# Fitting a nanobody to a RelE/ParE family toxin

The surface covered by the nanobody was a stretch of beta sheet with helices alongside it, part of a type II toxin-antitoxin system RelE/ParE family toxin from a Planctomycetota bacterium. Valine, leucine, isoleucine and phenylalanine formed its nonpolar patches, and lysine and arginine side chains lay among them.

Target sequence: MYKVGVAQQAEKFIRKQDKRVQRQIINKIRGLSENPRPQVCKKLQGYKELYRIPSGNYRIVYTIAEKKLLVFVVRTAHRKDIYKRLDR

Starting nanobody: QVQLVETGGGLVQAGGSLRLSCVASGGTGSIVETGWFRQAPGKERDFVAGITSFLGDTYYQDSVKGRFTISRDNAKNTVYLQMNSLKPEDTAVYYCKAEVFGLGRDPEVYDVWGRGTLVTVSS

Every structure and effect described here came from computational prediction of the complex, and none was measured. Each mutant was compared with the parent sequence, meaning the best design at that point. Residues are numbered sequentially along each chain, without an antibody numbering scheme, and all mutations were in the nanobody.

## The three binding loops on the sheet and helices

The first mutant had tyrosine in place of Phe101, a CDR3 residue that rested against the target's Thr63, Leu70 and Phe72. The change was predicted to be harmless but brought no gain, so phenylalanine stayed. Tyrosine kept the contacts with Leu70 and Phe72 and formed a hydrogen bond to Thr63, suggesting that either aromatic ring suited this part of the sheet.

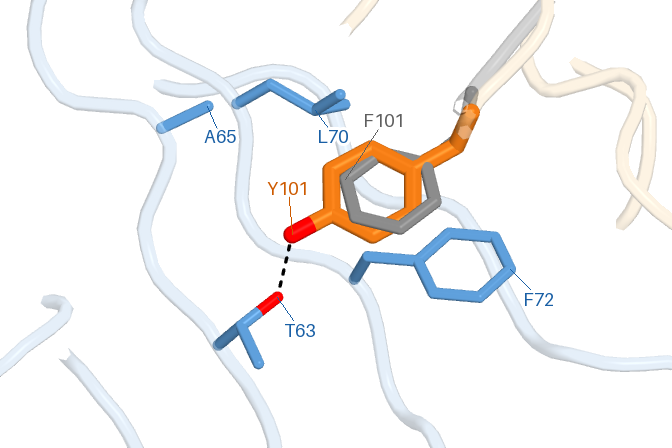
Tyrosine (orange, the new side chain) in place of Phe101 (gray, the old one), with target Thr63, Leu70 and Phe72 in blue. These views use one predicted model apiece and draw its polar contacts as dashes; the text counts only contacts that most of the models share.

Serine in place of Val32 was combined with methionine in place of Leu55. In CDR1, Val32 had covered target Gly5, Leu70 and Phe72, while Leu55 in CDR2 had met target Val4 and Arg30. The pair was predicted to be very harmful, and the nanobody could no longer be placed reliably. A small polar serine may have covered the nonpolar patch poorly, though methionine could also have been responsible.

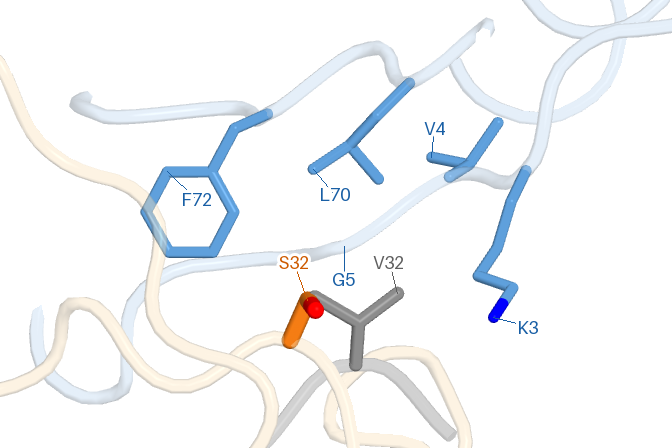
Serine in place of Val32, near target Gly5, Leu70 and Phe72.

The next mutant swapped neighbors, with leucine in place of Phe54 and phenylalanine in place of Leu55. Phe54 had nestled among target Val6, Glu11, Ile14, Ile26 and Ile29, and Leu55 against Val4 and Arg30. The swap was predicted to be harmful and left the binding arrangement uncertain. Because the composition was unchanged, the shape at each position probably mattered beyond hydrophobicity alone.

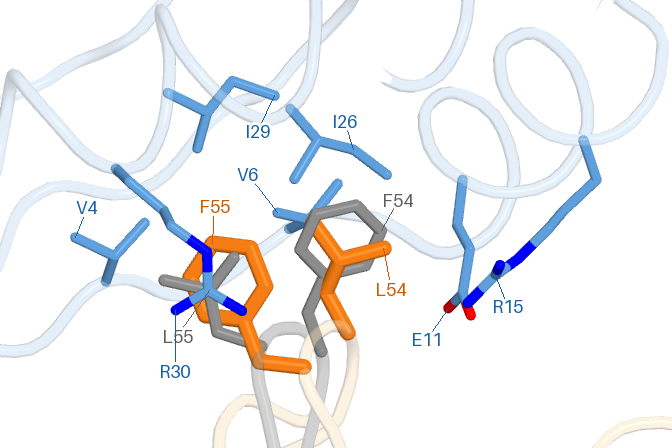
Leucine in place of Phe54 and phenylalanine in place of Leu55, with target Val4, Val6, Ile26, Ile29 and Arg30.

Glutamate was then put in place of Leu103, a CDR3 residue with no consistent target contact. This was harmless in the prediction, and the parent sequence was retained. Glutamate found no lasting partner either, so its charge could probably remain in water.

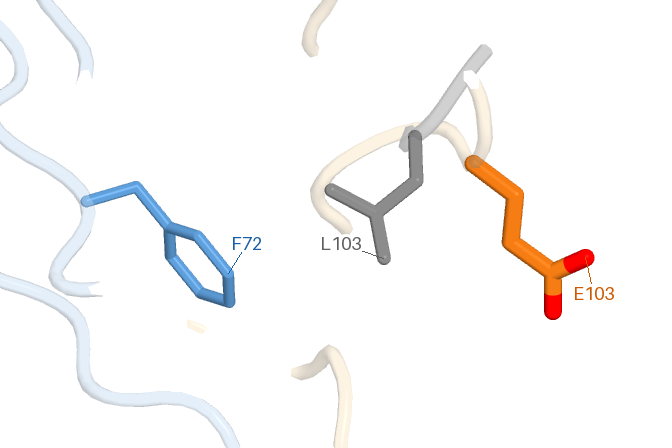
Glutamate in place of Leu103, shown with target Phe72.

Leucine in place of Gly29 enlarged a CDR1 residue that had only grazed target Val6, Ala7 and Gln8. A harmful effect was predicted, with no dependable model of the complex. The loop may have needed the small size or backbone freedom of glycine.

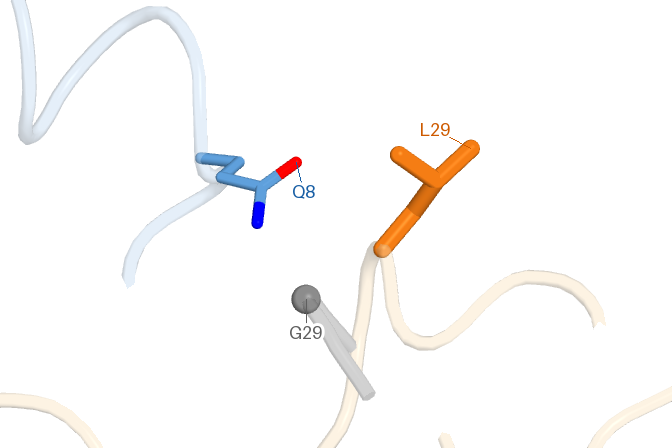
Leucine in place of Gly29, beside target Gln8.

Another mutant carried alanine in place of Gly29 and aspartate in place of Glu33. Glycine had lightly touched target residues 6 to 8, and Glu33 had lain against target Lys3 in a salt bridge. Together the mutations were predicted to be harmful. No clear binding geometry emerged, and their separate effects could not be told apart.

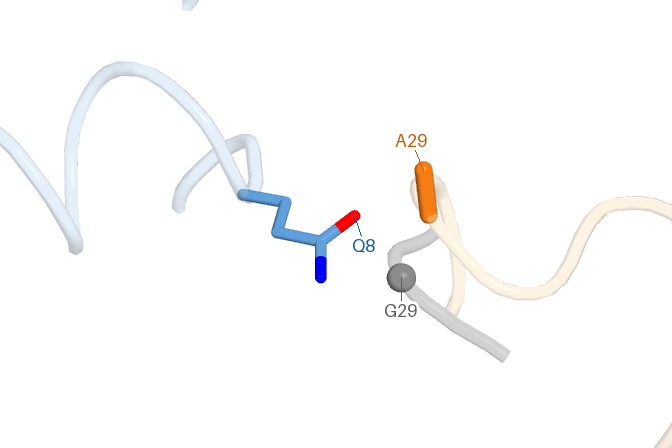
Alanine in place of Gly29, beside target Gln8.

## CDR3 and the margins of the interface

Lysine in place of Pro107 altered a CDR3 residue that had leaned on target Ala65. It was predicted to be helpful, and Lys107 entered the parent sequence. The lysine only brushed target Thr63 and Ala65. Elsewhere, nanobody Val32 gained contact with target Lys3, and nanobody Asp106 lost its salt bridge to target Lys48. These contacts did not readily explain the gain, although removing proline may have relaxed the loop.

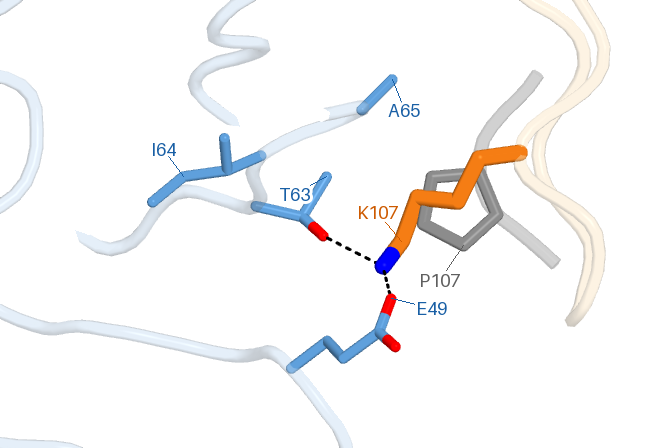
Lysine in place of Pro107, with target Glu49, Thr63 and Ala65.

Aspartate in place of Gly29 came with threonine in place of Leu55, at positions that had lain near target Gln8 and against target Val4 and Arg30, respectively. The prediction was strongly harmful, and it gave no trustworthy placement of the nanobody. Lost flexibility in CDR1, reduced nonpolar contact in CDR2, or both could have contributed.

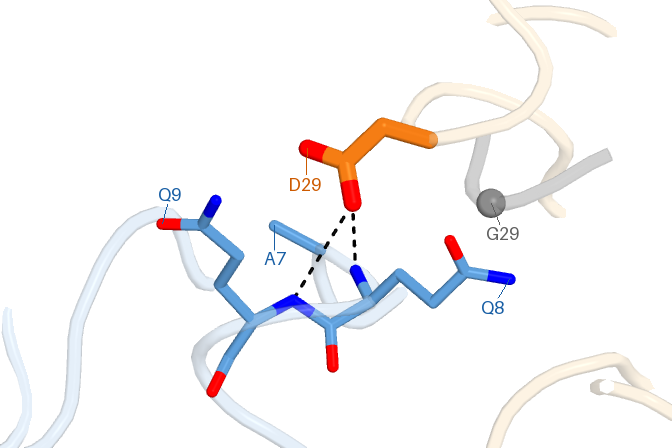
Aspartate in place of Gly29, near target Ala7, Gln8 and Gln9.

Arginine in place of Lys107 preserved the positive charge at a position just touching target Thr63 and Ala65. It was predicted to be harmless, without advantage, and lysine was kept. Arginine also reached target Lys48 and Leu50, but all its contacts were glancing. This fitted the idea that close packing was not the source of the benefit at position 107.

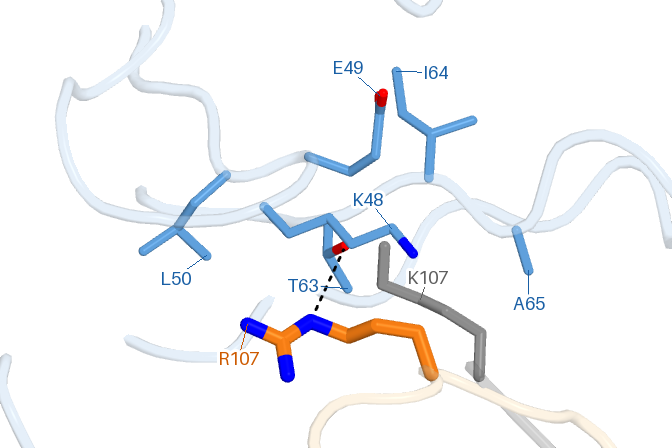
Arginine in place of Lys107, with target Lys48, Leu50, Thr63 and Ala65.

Isoleucine was tried in place of Leu103, which in the current parent sequence lay against target Phe72. The predicted effect was neutral, so leucine remained. Isoleucine made the same contact, as might be expected of a nonpolar side chain of equal size.

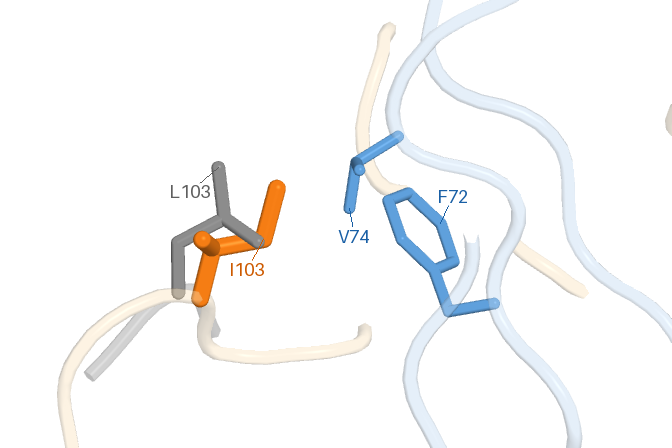
Isoleucine in place of Leu103, near target Phe72 and Val74.

## The target's first strand and its surroundings

Valine in place of Glu33 removed the CDR1 carboxylate that had paired with target Lys3. This mutation was predicted to be helpful and was carried forward. Valine still touched Lys3, but the nanobody shifted on the target. Its Thr52 now met target Val4, its Ser53 formed a hydrogen bond to the backbone of target Val6, and its Phe54 exchanged contact with target Ile29 for Arg15. Nanobody Val32 drew away from target Lys3 and Gly5. The salt bridge may have held the nanobody in a position that kept CDR2 from settling against the strand.

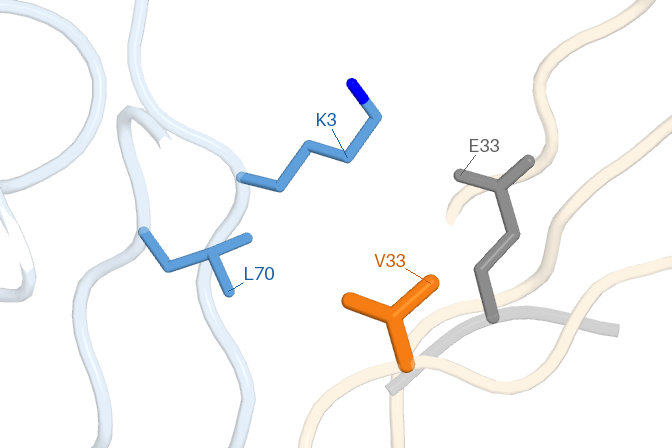
Valine in place of Glu33, with target Lys3 and Leu70.

Isoleucine in place of Val32 was paired with tyrosine in place of Glu108. Val32 had rested on target Leu70 and Phe72, whereas Glu108 in CDR3 had scarcely reached target Lys48. The combination was predicted to be helpful, and both mutations joined the parent sequence. Ile32 lay against Phe72, while Tyr108 made a hydrogen bond to the Lys48 backbone and pressed against target Glu49 and Leu50. Nanobody Val33 lost its contact with target Lys3. Broader coverage by CDR3 or a better fit in CDR1 could have explained the gain, but neither mutation was tested alone.

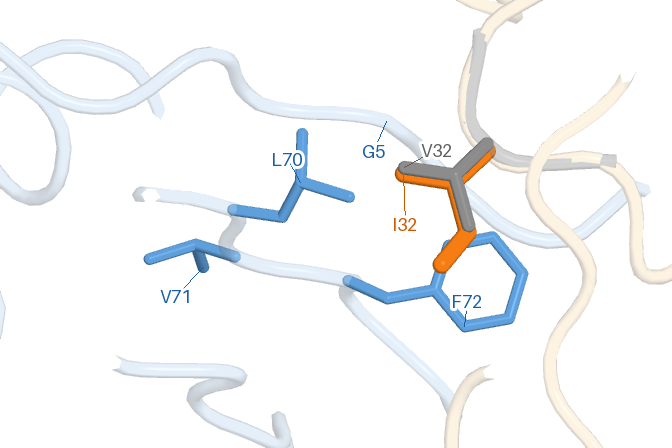
Isoleucine in place of Val32, near target Gly5, Leu70 and Phe72.

In CDR2, leucine went in place of Thr52 and tyrosine in place of Ser53. The threonine had touched target Val4, and the serine had bonded to the backbone of target Val6. This mutant was predicted to be very harmful, with no well-defined complex. The larger side chains may not have fitted so close to the strand.

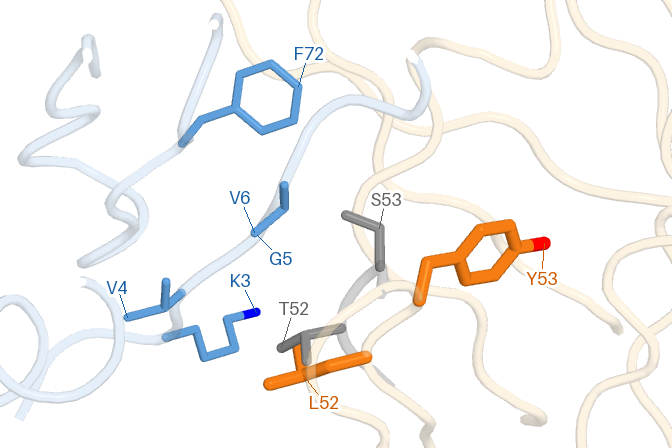
Leucine in place of Thr52 and tyrosine in place of Ser53, along target Val4, Gly5 and Val6.

Glutamine in place of Ser53 changed only the residue bonded to the backbone of target Val6. Severe harm was predicted. Glutamine made no persistent target contact, a backbone hydrogen bond between nanobody Gly29 and target Gln8 disappeared, and nanobody Thr52 left target Val4. Nanobody Glu99 moved from target Leu70 to a salt bridge with Lys3, while nanobody Ile32 and Val109 picked up contact with Leu70. Serine's short reach apparently allowed a close approach that a longer polar side chain could not reproduce.

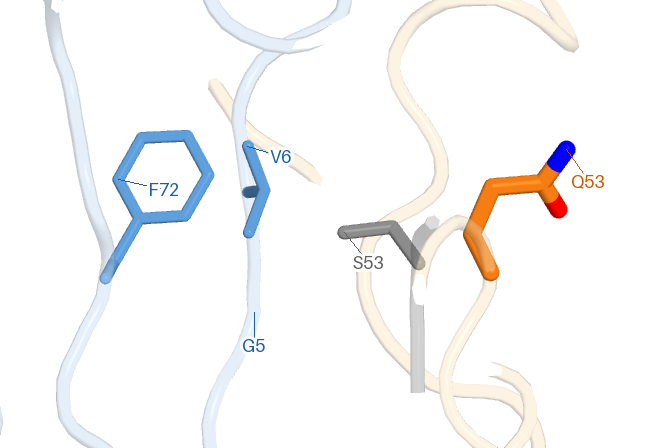
Glutamine in place of Ser53, with target Gly5, Val6 and Phe72.

Leucine in place of Gly29 was tried again, now that the glycine shared a backbone hydrogen bond with target Gln8. In this setting it was predicted to be very harmful. The bond survived and leucine added contact with Gln8, so the contacts did not account for the loss. Strain in a loop suited to glycine was a possible cause, consistent with every mutant at this position.

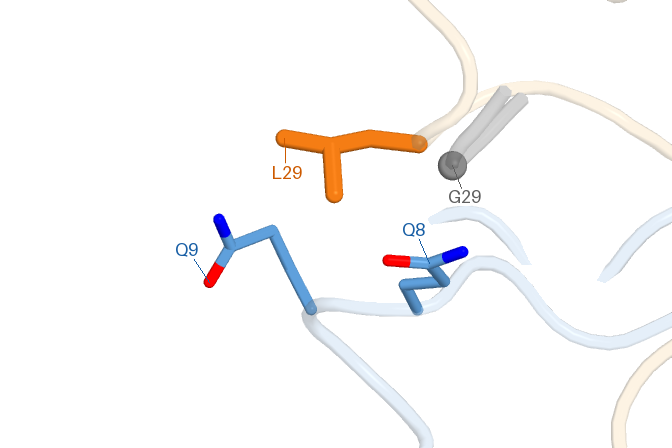
Leucine in place of Gly29, near target Gln8 and Gln9.

Histidine in place of Ser53 put a ring where serine had bonded to the backbone of target Val6. The mutant was predicted to be highly harmful. Histidine found no stable partner, and the links from nanobody Gly29 to target Gln8 and from nanobody Thr52 to target Val4 were again lost. Nanobody Glu99 once more traded target Leu70 for Lys3. Such similar effects from glutamine and histidine pointed to limited room at position 53.

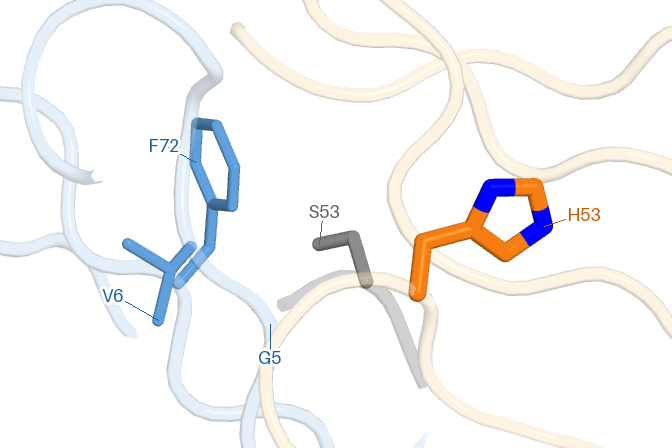
Histidine in place of Ser53, with target Gly5, Val6 and Phe72.

## The target's Lys48 loop and sheet face

Arginine was put in place of Tyr108, which had bonded to the backbone of target Lys48 and lain against Glu49 and Leu50. The exchange was predicted to be harmless, and tyrosine stayed. Arginine lost those contacts and brought its charge near the like-charged Lys48, while nanobody Ile32 gained contact with target Leu70. The tyrosine's particular interactions therefore seemed dispensable.

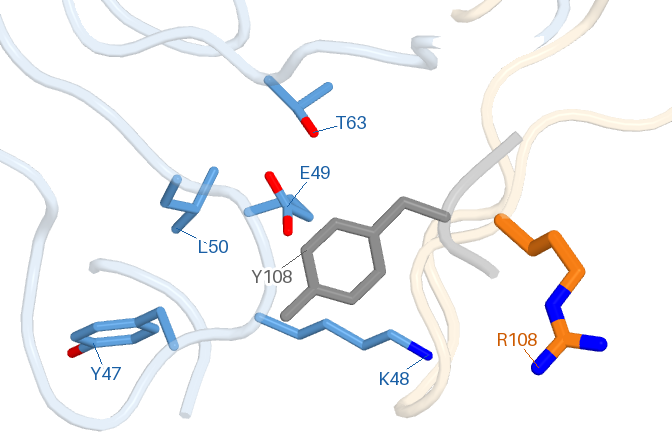
Arginine in place of Tyr108, beside target Lys48, Glu49 and Leu50.

Valine in place of Ile32 and glutamate in place of Val33 restored the starting CDR1. Ile32 had rested on target Phe72, and Val33 had just grazed target Leu70. The reversal was predicted to be very harmful. Val32 spread across target Lys3, Gly5, Leu70 and Phe72, and nanobody Glu33 and Glu99 both formed salt bridges with Lys3. However, the nanobody shifted, separating its Thr52 and Ser53 from target Val4 and Val6. Its Phe54 returned from target Arg15 to Ile29, and its Arg72 approached the like-charged Arg15. This supported the inference that seating CDR2 was worth more than pairing charges at Lys3.

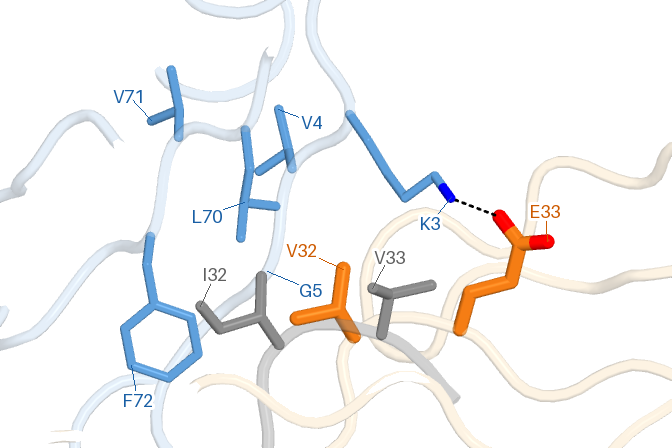
Valine in place of Ile32 and glutamate in place of Val33, with target Lys3, Gly5, Leu70 and Phe72.

## The interface as a whole

The best design carried Ile32, Val33, Lys107 and Tyr108, and its predicted interface was far better than that of the starting nanobody.

Final nanobody: QVQLVETGGGLVQAGGSLRLSCVASGGTGSIIVTGWFRQAPGKERDFVAGITSFLGDTYYQDSVKGRFTISRDNAKNTVYLQMNSLKPEDTAVYYCKAEVFGLGRDKYVYDVWGRGTLVTVSS

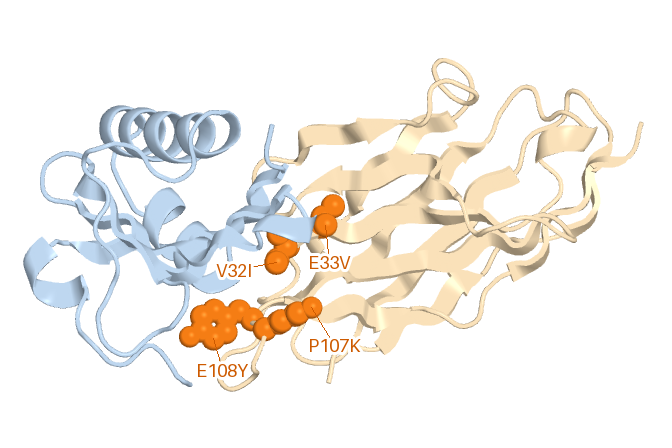
The final complex, with the target in pale blue, the nanobody in pale orange and the side chains that differ from the start as orange spheres.

The predictions favored a binder lying close along the target's first strand, with Thr52 against target Val4, a small Ser53 bonded to the backbone of target Val6, and Gly29 bonded to that of target Gln8. In the confidently modelled final complex, the nanobody's aromatic Phe54 sat between strand and helices, and its Leu55 and Asp57 met target Arg30. Its nonpolar Ile32 and Phe101 covered target Phe72, and its acidic Glu99 and Asp111 paired with target Lys68.

Valine was preferred to glutamate at nanobody position 33, and lysine or arginine to proline at 107, while positions 101, 103 and 108 tolerated some variation. The predictions argued against replacing Gly29, enlarging Ser53, swapping Phe54 with Leu55, or restoring the starting CDR1 with its salt bridge to target Lys3.